# A nanobody against the GTPase Era, swap by swap

Our starting design is a nanobody that lies across two helical patches and a neighboring strand on the G domain of the GTPase Era, from Pseudomonas savastanoi pv. phaseolicola.

The target: RCGYVAIVGRPNVGKSTLLNHILGQKLAITSRKPQTTRHNMLGIKTEGAVQAIYVDTPGMHKNGEKALNRYMNKTASAALKDVDVVIFVVDRTRWTDEDQMVLERVQYVQGPVILAINKTDRIEDKSDLMPHLEWLQGQLPNASIVPISAQHGHNLEALESLIASHLPE

The starting binder: EVQLVESGGGLVQPGGSLRLSCAASGFTFSKFEMSWVRQAPGKGLEWVATIGSSGDYTDYVDSVKGRFTISRDNAKKSLYLQMNSLRAEDTAVYYCARLVIDPGGKYYRGQGTLVTVSS

Co-folded model of the target and the binder:
């Protein structure tokens, strides 16, 4: 299995921390996957017969509404065809206007989406977690949902297993 | 198909102990963190505890810390909750849950097991 993975979400949800954890543990670099789109390759992880190629999705930050819209409008169809799995990272039970904008773009993705709820170890009032999961499931009914902690590596095996299951042969 | 079956609930006096069990099937149990959630009469669901896929971490709601211990046996595909020093406010239906959700589904939980803490 080999395919392209995009990690999206507003700034400070832990995208870089997640990627560093994934790439730092089981990285194998190959030069056989040249950049063939406007996406910048961030790294490659190879584990057994599975190769995930992580790509940059510019403009997913606090001022990124304009940059995200420009990116999606200019290359939206090509970007969606070039990415096999989208990982939408959100921060605990916090939901901002910028999260909402990312959600609205992710809702049009035709391929698999995995919603990763990051920093679940930092939720002070865990009574909010179960209602938030139910709400997110209503927003993205065709997505997988995975609670994680990218900083501590919690539940990343389940996340990587889900990514691998969606990668093309 | 994912199945989770809880057992071990019952009636116990305050200060007593119970051990809940959950048998899992229909998924690779050892790849997923597992949780206990509970629902007191007339209340919403409350998360109680979570254990990592290899038992490498645990986390608890503040109200049960020091009294409850979550554990798992991956060879037996089983999840456990040891509940000590039980209080009346622990009265609830307890559910074994996998909070990793597949597309089109809800989080998986079993039928629940009732714990009643009463004099």
């Amino acid at each position: 299995r080999c395919g392209y993975v995009a990690i999206v979400g507003r700034p400070n949800v832990g995208k870089s921390t997640l990627l560093n954890h994934i790439l730092g543990q089981k990285l194998a670099i190959t030069s056989r996957k040249p950049q063939t789109t406007r996406h910048n390759m961030l790294g490659i992880k190879t584990e057994g017969a599975v190769q995930a190629i992580y790509v940059d999705t510019p403009g997913m930050h606090k001022n990124g509404e304009k940059a995200l819209n420009r990116y999606m409008n200019k290359t939206a169809s090509a970007a969606l065809k070039d990415v096999d799995v989208v990982i939408f990272v959100v921060d605990r039970t916090r939901w901002t206007d910028e999260d909402q904008m990312v959600l609205e773009r992710v809702q049009y993705v035709q391929g698999p989406v995995i919603l990763a709820i990051n920093k679940t170890d930092r939720i002070e009032d865990k009574s909010d977690l179960m209602p938030h999961l139910e709400w997110l499931q209503g927003q993205l009914p065709n997505a997988s949902i995975v609670p994680i902690s990218a900083q501590h590596g919690h539940n990343l095996e389940a996340l990587e297993s889900l990514i691998a299951s969606h990668l093309p042969e | 198909e994912v199945q989770l079956v809880e057992s071990g609930g019952g009636l116990v006096q305050p200060g007593g102990s119970l051990r809940l069990s959950c048998a899992a099937s229909g998924f690779t149990f050892s790849k997923f963190e597992m949780s206990w959630v509970r629902q007191a009469p007339g209340k919403g669901l409350e998360w109680v505890a979570t254990i990592g896929s290899s038992g490498d971490y645990t986390d608890y709601v503040d109200s049960v810390k020091g009294r409850f211990t979550i554990s798992r046996d991956n060879a037996k595909k089983s999840l456990y909750l040891q509940m000590n020093s039980l209080r009346a406010e622990d009265t609830a239906v307890y559910y074994c849950a996998r909070l990793v959700i597949d597309p089109g589904g809800k989080y998986y939980r079993g039928q629940g097991t009732l714990v009643t803490v009463s004099s």

Every structure and outcome here is a model's prediction, plausible but untested by experiment. Numbering is sequential along each chain, with no antibody scheme.

The binder's CDR3 runs along the strand. Its I101 pairs backbone to backbone with target I145, while its V100 and P103 rest on target V146 and N142 through S144, respectively. Binder L99 covers the hydrophobic target residues M130 and L133. Around this center, binder E33 meets target N155, binder Y57 leans on target H154, and binder D59 forms a salt bridge with target K126. This design is our first lead.

## Round 1: S53D, V100I and K106S

Placed in the current lead, S53D, V100I and K106S leave predicted binding about where it was. Binder position 53 trades a hydrogen bond to target E157 for a like charge beside it. I100 still touches target V146, and position 106 has little contact to lose. New framework contacts may offset the repulsion. The lead stands.

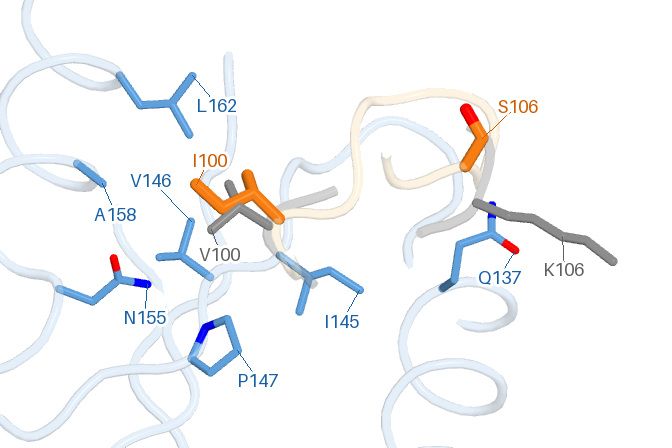
V100I and K106S, with old side chains gray, new ones orange, and target residues including Q137 and V146 blue. Dashes in these pictures mark polar contacts in a single prediction; a bond that most other predictions lack is treated as absent in the text.

## Round 2: E33N and P103Y

Judged against the current lead, E33N with P103Y confers no clear change in predicted binding. N33 keeps the hydrogen bond to target N155, which comes from the binder's backbone. Y103 reaches target P112 and H166, but the binder gives up some packing on target M130 and L133. Gains and losses seem to cancel, and neither swap is kept.

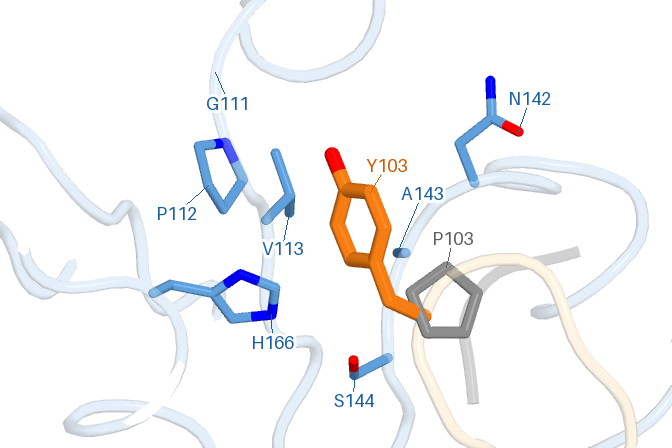
P103Y beside target P112, N142, A143, S144 and H166.

## Round 3: V100T, I101L and Y107K

For this binder, V100T, I101L and Y107K are predicted to help binding. Threonine is shaped like valine, so T100 stays on target V146 while adding a hydrogen bond to target N155. L101 preserves the backbone pairing and reaches target Q137. Position 107 leaves target M130 for a salt bridge with target E134. Any of the three could be responsible, and all enter the lead.

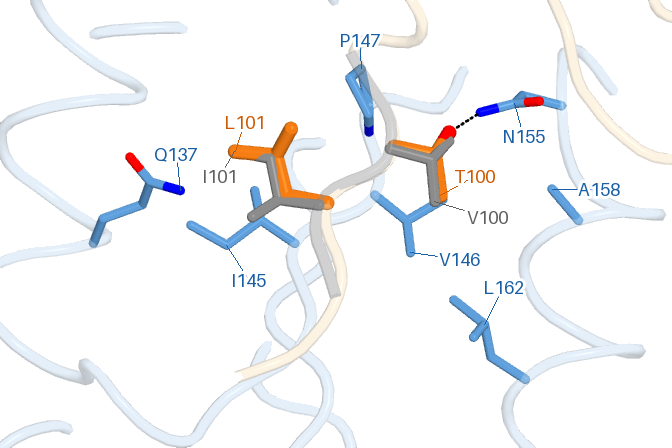
V100T and I101L with target Q137, I145, V146 and N155.

## Round 4: Y57L and P103L

Benchmarked against the current lead, the Y57L and P103L variant ranks far lower for predicted binding. L57 still touches target H154 but has no hydroxyl to offer the backbone of target N155. L103 moves toward target H166, and binder G104 loses its backbone bond to target P141. Both missing bonds may matter.

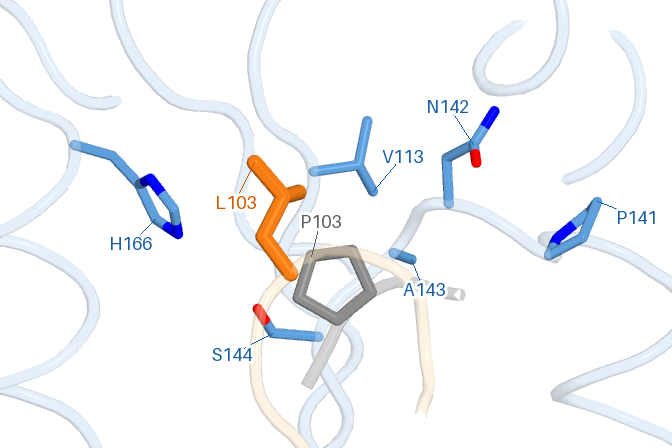
P103L near target P141, S144 and H166.

## Round 5: L99E and T100I

Introducing L99E and T100I into the current lead shifts predicted binding sharply for the worse. Position 99 leaves target M130 and L133 for a salt bridge with target K126. I100 gains target L162 but loses threonine's hydrogen bond. The whole binder moves, and its D59 salt bridge breaks. A charge at 99 appears to be a poor trade for hydrophobic packing.

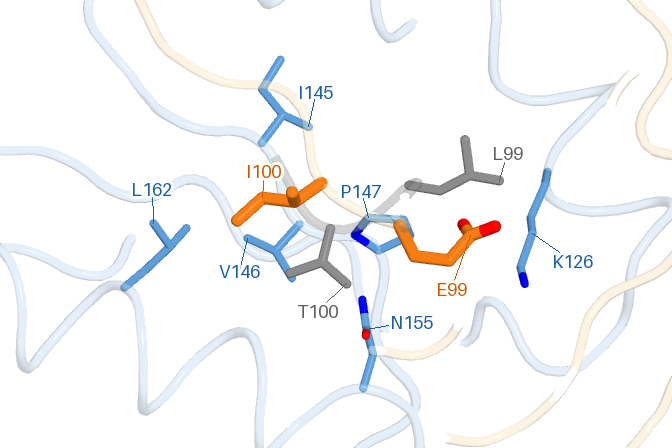
L99E and T100I near target K126, V146 and L162, with the old binder laid onto the new pose.

## Round 6: E33L and G105N

Compared with the current lead, E33L with G105N confers much weaker predicted binding. Before the swaps, binder E33 and G105 make backbone hydrogen bonds to target N155 and Q137, respectively. Afterward, the binder cannot be placed reliably, so contacts cannot tell us why.

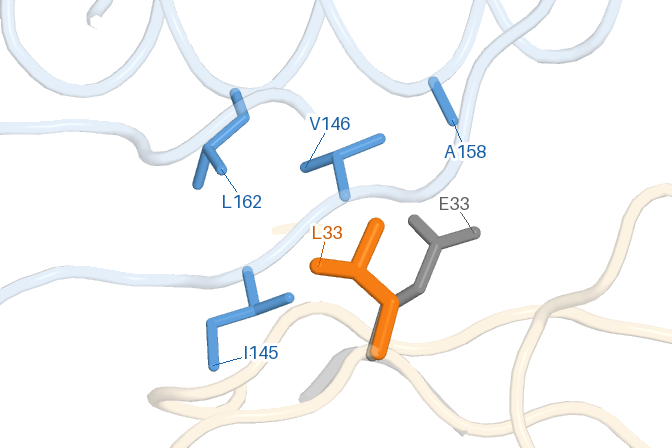
E33L with target I145, V146, A158 and L162, the old binder overlaid on the new pose.

## Round 7: T100I, G104Y and G105N

In the current lead, T100I, G104Y and G105N are expected to hinder binding. I100 again forfeits the bond to target N155. Y104 exchanges a backbone bond with target P141 for contact with target N142, and N105 lets go of target Q137. The glycines may allow a turn that larger residues resist.

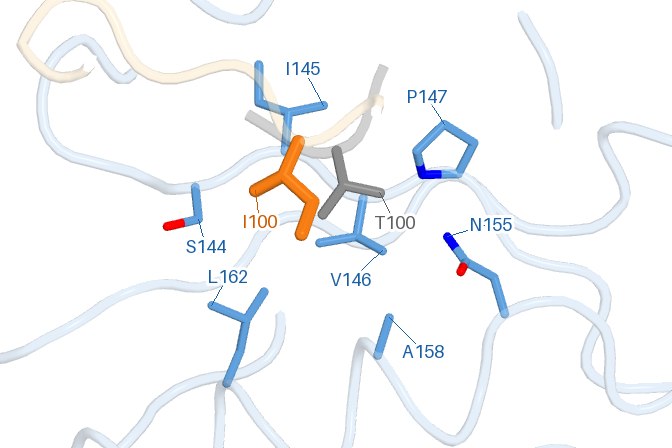
T100I among target V146, N155 and L162.

## Round 8: T100I and L101Y

Set against the current lead, the T100I and L101Y variant ranks lower for modelled binding. Y101 spreads onto target L133 and E134, hydrogen bonding to the latter. Yet binder position 100 loses its bond to target N155, and binder S53 its bond to target E157. The extra packing apparently does not compensate.

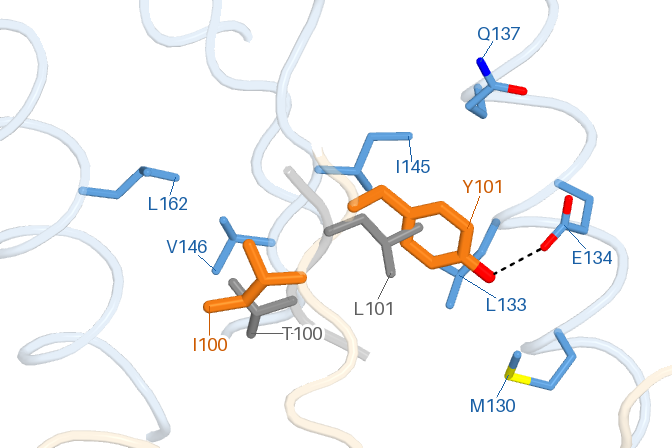
L101Y and T100I with target L133, E134, I145 and V146.

## Round 9: Y57S and L99D

Y57S and L99D, placed in the current lead, bring a large unfavorable shift in predicted binding. The swaps remove a ring from target H154 and a leucine from target M130 and L133, and no dependable pose emerges. One likely cost is putting a carboxylate, which prefers water, against a greasy surface.

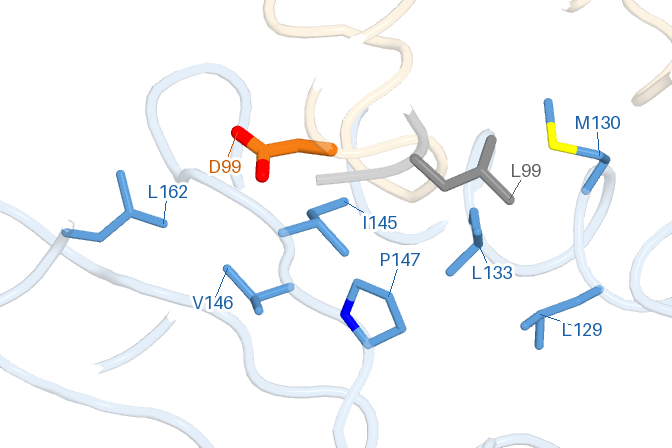
L99D with target L129, M130, L133 and P147.

## Round 10: Y57R and L99D

Judged against the current lead, Y57R with L99D confers greatly diminished predicted binding. The same contacts are at stake, and again the pose is uncertain. Two very different residues at binder position 57 give the same outcome, which casts suspicion on the shared aspartate, although both variants also lack the tyrosine.

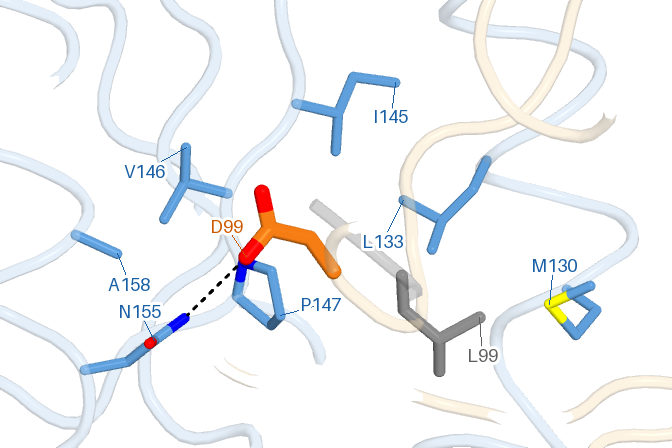
L99D with target M130, L133, V146 and N155.

## Round 11: E33Y and L101H

For the current lead, E33Y and L101H hinder binding in the model. Y33 keeps target N155 and adds target H154. H101 holds the backbone pairing and hydrogen bonds to target Q137. The cost may lie elsewhere, since binder K31 and S53 lose their bonds to target A158 and E157.

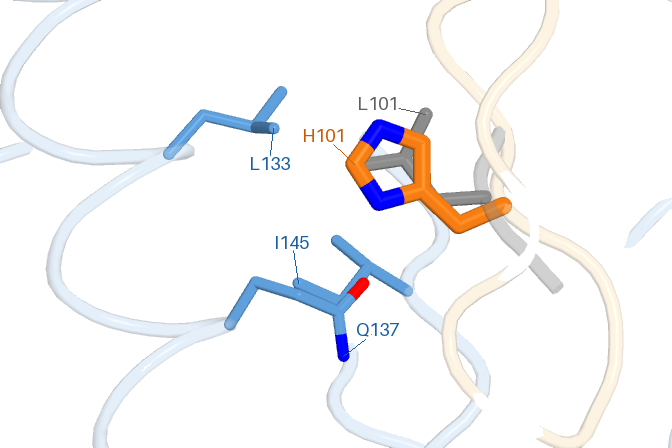
L101H beside target L133, Q137 and I145.

## Round 12: Y57K, L101F and P103L

Benchmarked against the current lead, the Y57K, L101F and P103L variant probably ranks lower for predicted binding. F101 adds packing on target L133, but K57 drops the bond to the backbone of target N155. As in round 4, L103 turns toward target H166 and the bond to target P141 disappears. The design from round 3 remains the lead.

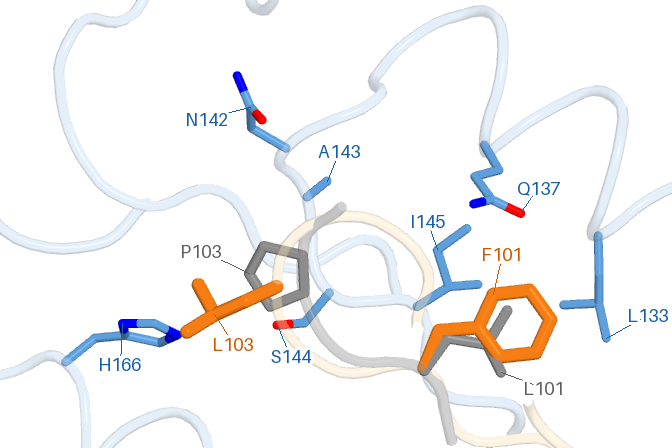
L101F and P103L with target L133, I145, S144 and H166.

## Round 13: Y57N and L99Y

Placed in the current lead, Y57N and L99Y shift predicted binding favorably. N57 hydrogen bonds to target H154 instead of N155, so tyrosine is dispensable here. Y99 keeps target M130 and L133 and extends to target L129 and P147, as a broad, uncharged ring can. The binder's framework also gains contacts through L45 and W47. Both swaps go forward, and we cannot divide the credit.

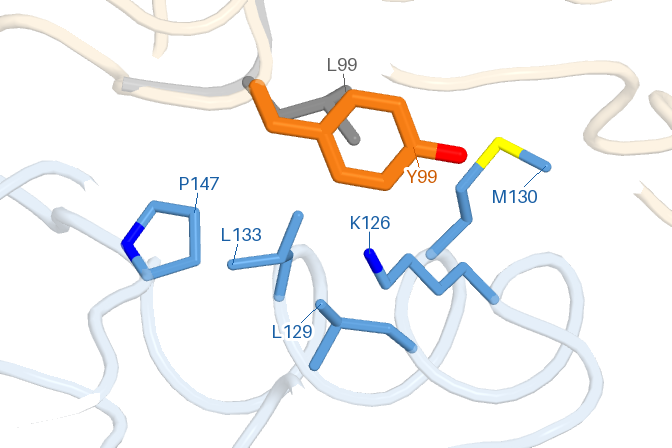
L99Y against target L129, M130, L133 and P147.

## Round 14: F32Y and L101F

Relative to the current lead, F32Y with L101F confers essentially no change in computed binding. Y32 sits on target A158 as phenylalanine does. F101 keeps the backbone pairing and spreads over target M130, L133, E134 and Q137, but the binder loses its bonds to target E157 and A158, perhaps cancelling the gain. The lead is unchanged.

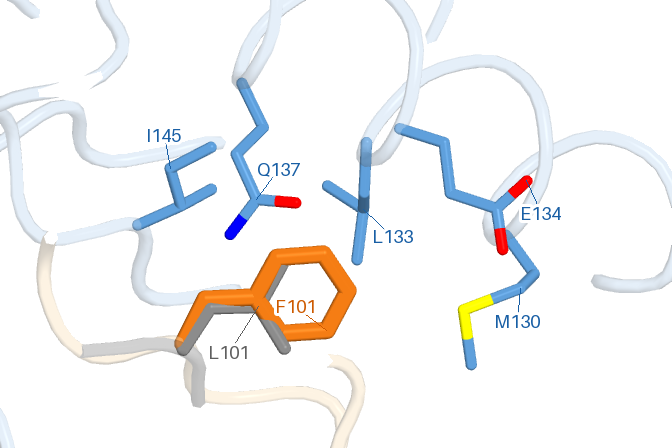
L101F with target M130, L133, E134, Q137 and I145.

## Round 15: K31S, D59E and P103T

In the current lead, K31S, D59E and P103T are predicted to hinder binding severely. S31 retains lysine's contacts, and E59 retains the salt bridge to target K126. T103, however, touches only target A143, where proline spans N142 through S144, and the bond to target P141 goes too. Proline may help shape this turn, though these contacts hardly explain so large a drop.

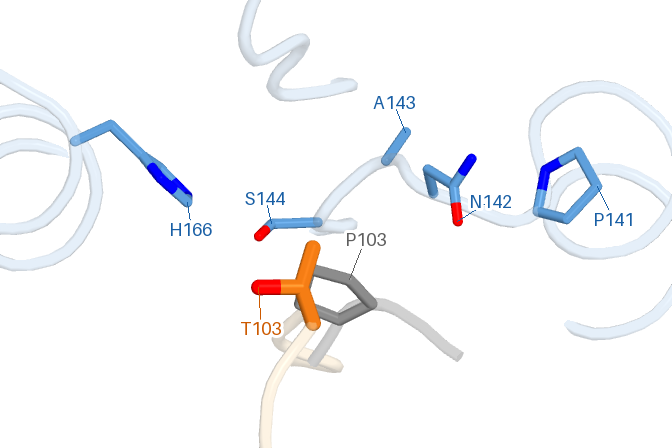
P103T beside target P141, N142, A143 and S144.

## Round 16: Y99E and D102Y

Against the current lead, the Y99E and D102Y variant ranks far lower for predicted binding. Binder D102 only grazes the target beforehand, whereas binder Y99 covers the hydrophobic patch. The new pose is too uncertain to read, but the result matches every other variant with an acid at 99.

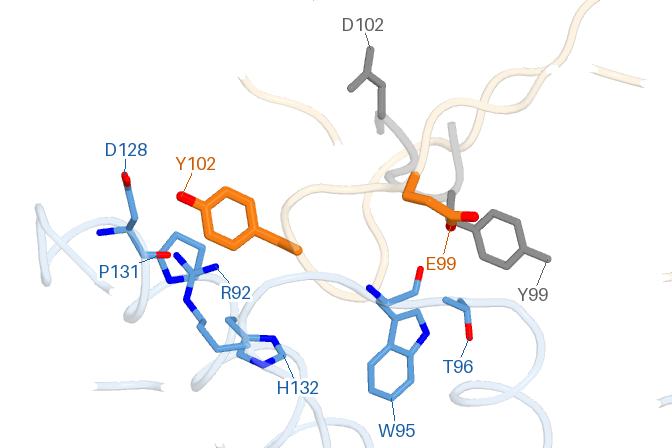
Y99E and D102Y with target W95, D128, P131 and H132, the old binder superimposed on the new pose.

## Round 17: G52S and Y99L

G52S and Y99L, placed in the current lead, shift predicted binding slightly for the better. Binder position 52 has no stable target contact before or after, and L99 keeps only target L133 of the ring's partners. Binder Y108 gains a hydrogen bond to target E134, while binder N57 and K107 lose packing. These contacts do not clearly explain the small gain. Both swaps are kept.

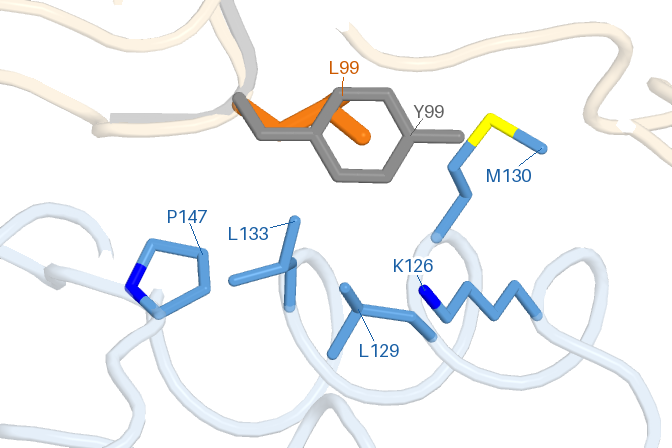
Y99L with target L129, M130, L133 and P147.

## G52S, Y57N, V100T, I101L and Y107K together

Round 17 gives the best design overall. It carries these five changes, has a confidently modelled interface, and ranks far above the start for predicted binding.

The final binder: EVQLVESGGGLVQPGGSLRLSCAASGFTFSKFEMSWVRQAPGKGLEWVATISSSGDNTDYVDSVKGRFTISRDNAKKSLYLQMNSLRAEDTAVYYCARLTLDPGGKKYRGQGTLVTVSS

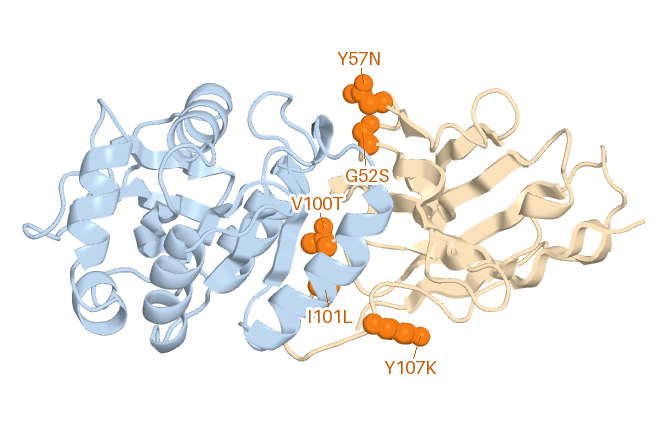
The final complex, with the target pale blue, the binder pale orange, and side chains that differ from the start as orange spheres.

So what does this target want? Since the swaps always come in groups, preferences at single positions are inferences. The predictions favor a CDR3 that pairs its backbone with target I145 and sets an uncharged, largely hydrophobic residue at binder position 99, leucine or tyrosine, against target L133. At binder position 100 they favor threonine, which both packs on target V146 and bonds to target N155. Leucine suffices at 101, where variants with rings add contacts without ranking higher. The binder's P103, G104 and G105 are best left alone, though tyrosine at 103 seems tolerated.

Around that center, the favored design keeps binder V37 and L45 on target M130, binder W47 and D59 at target K126, and binder Y108 on target E134. Binder residues 31 through 33 and S53 hold target N155, E157 and A158.

Above all, the predictions argue against an acid at binder position 99. They also discourage replacing T100 with isoleucine, and adding bulk at the expense of existing hydrogen bonds.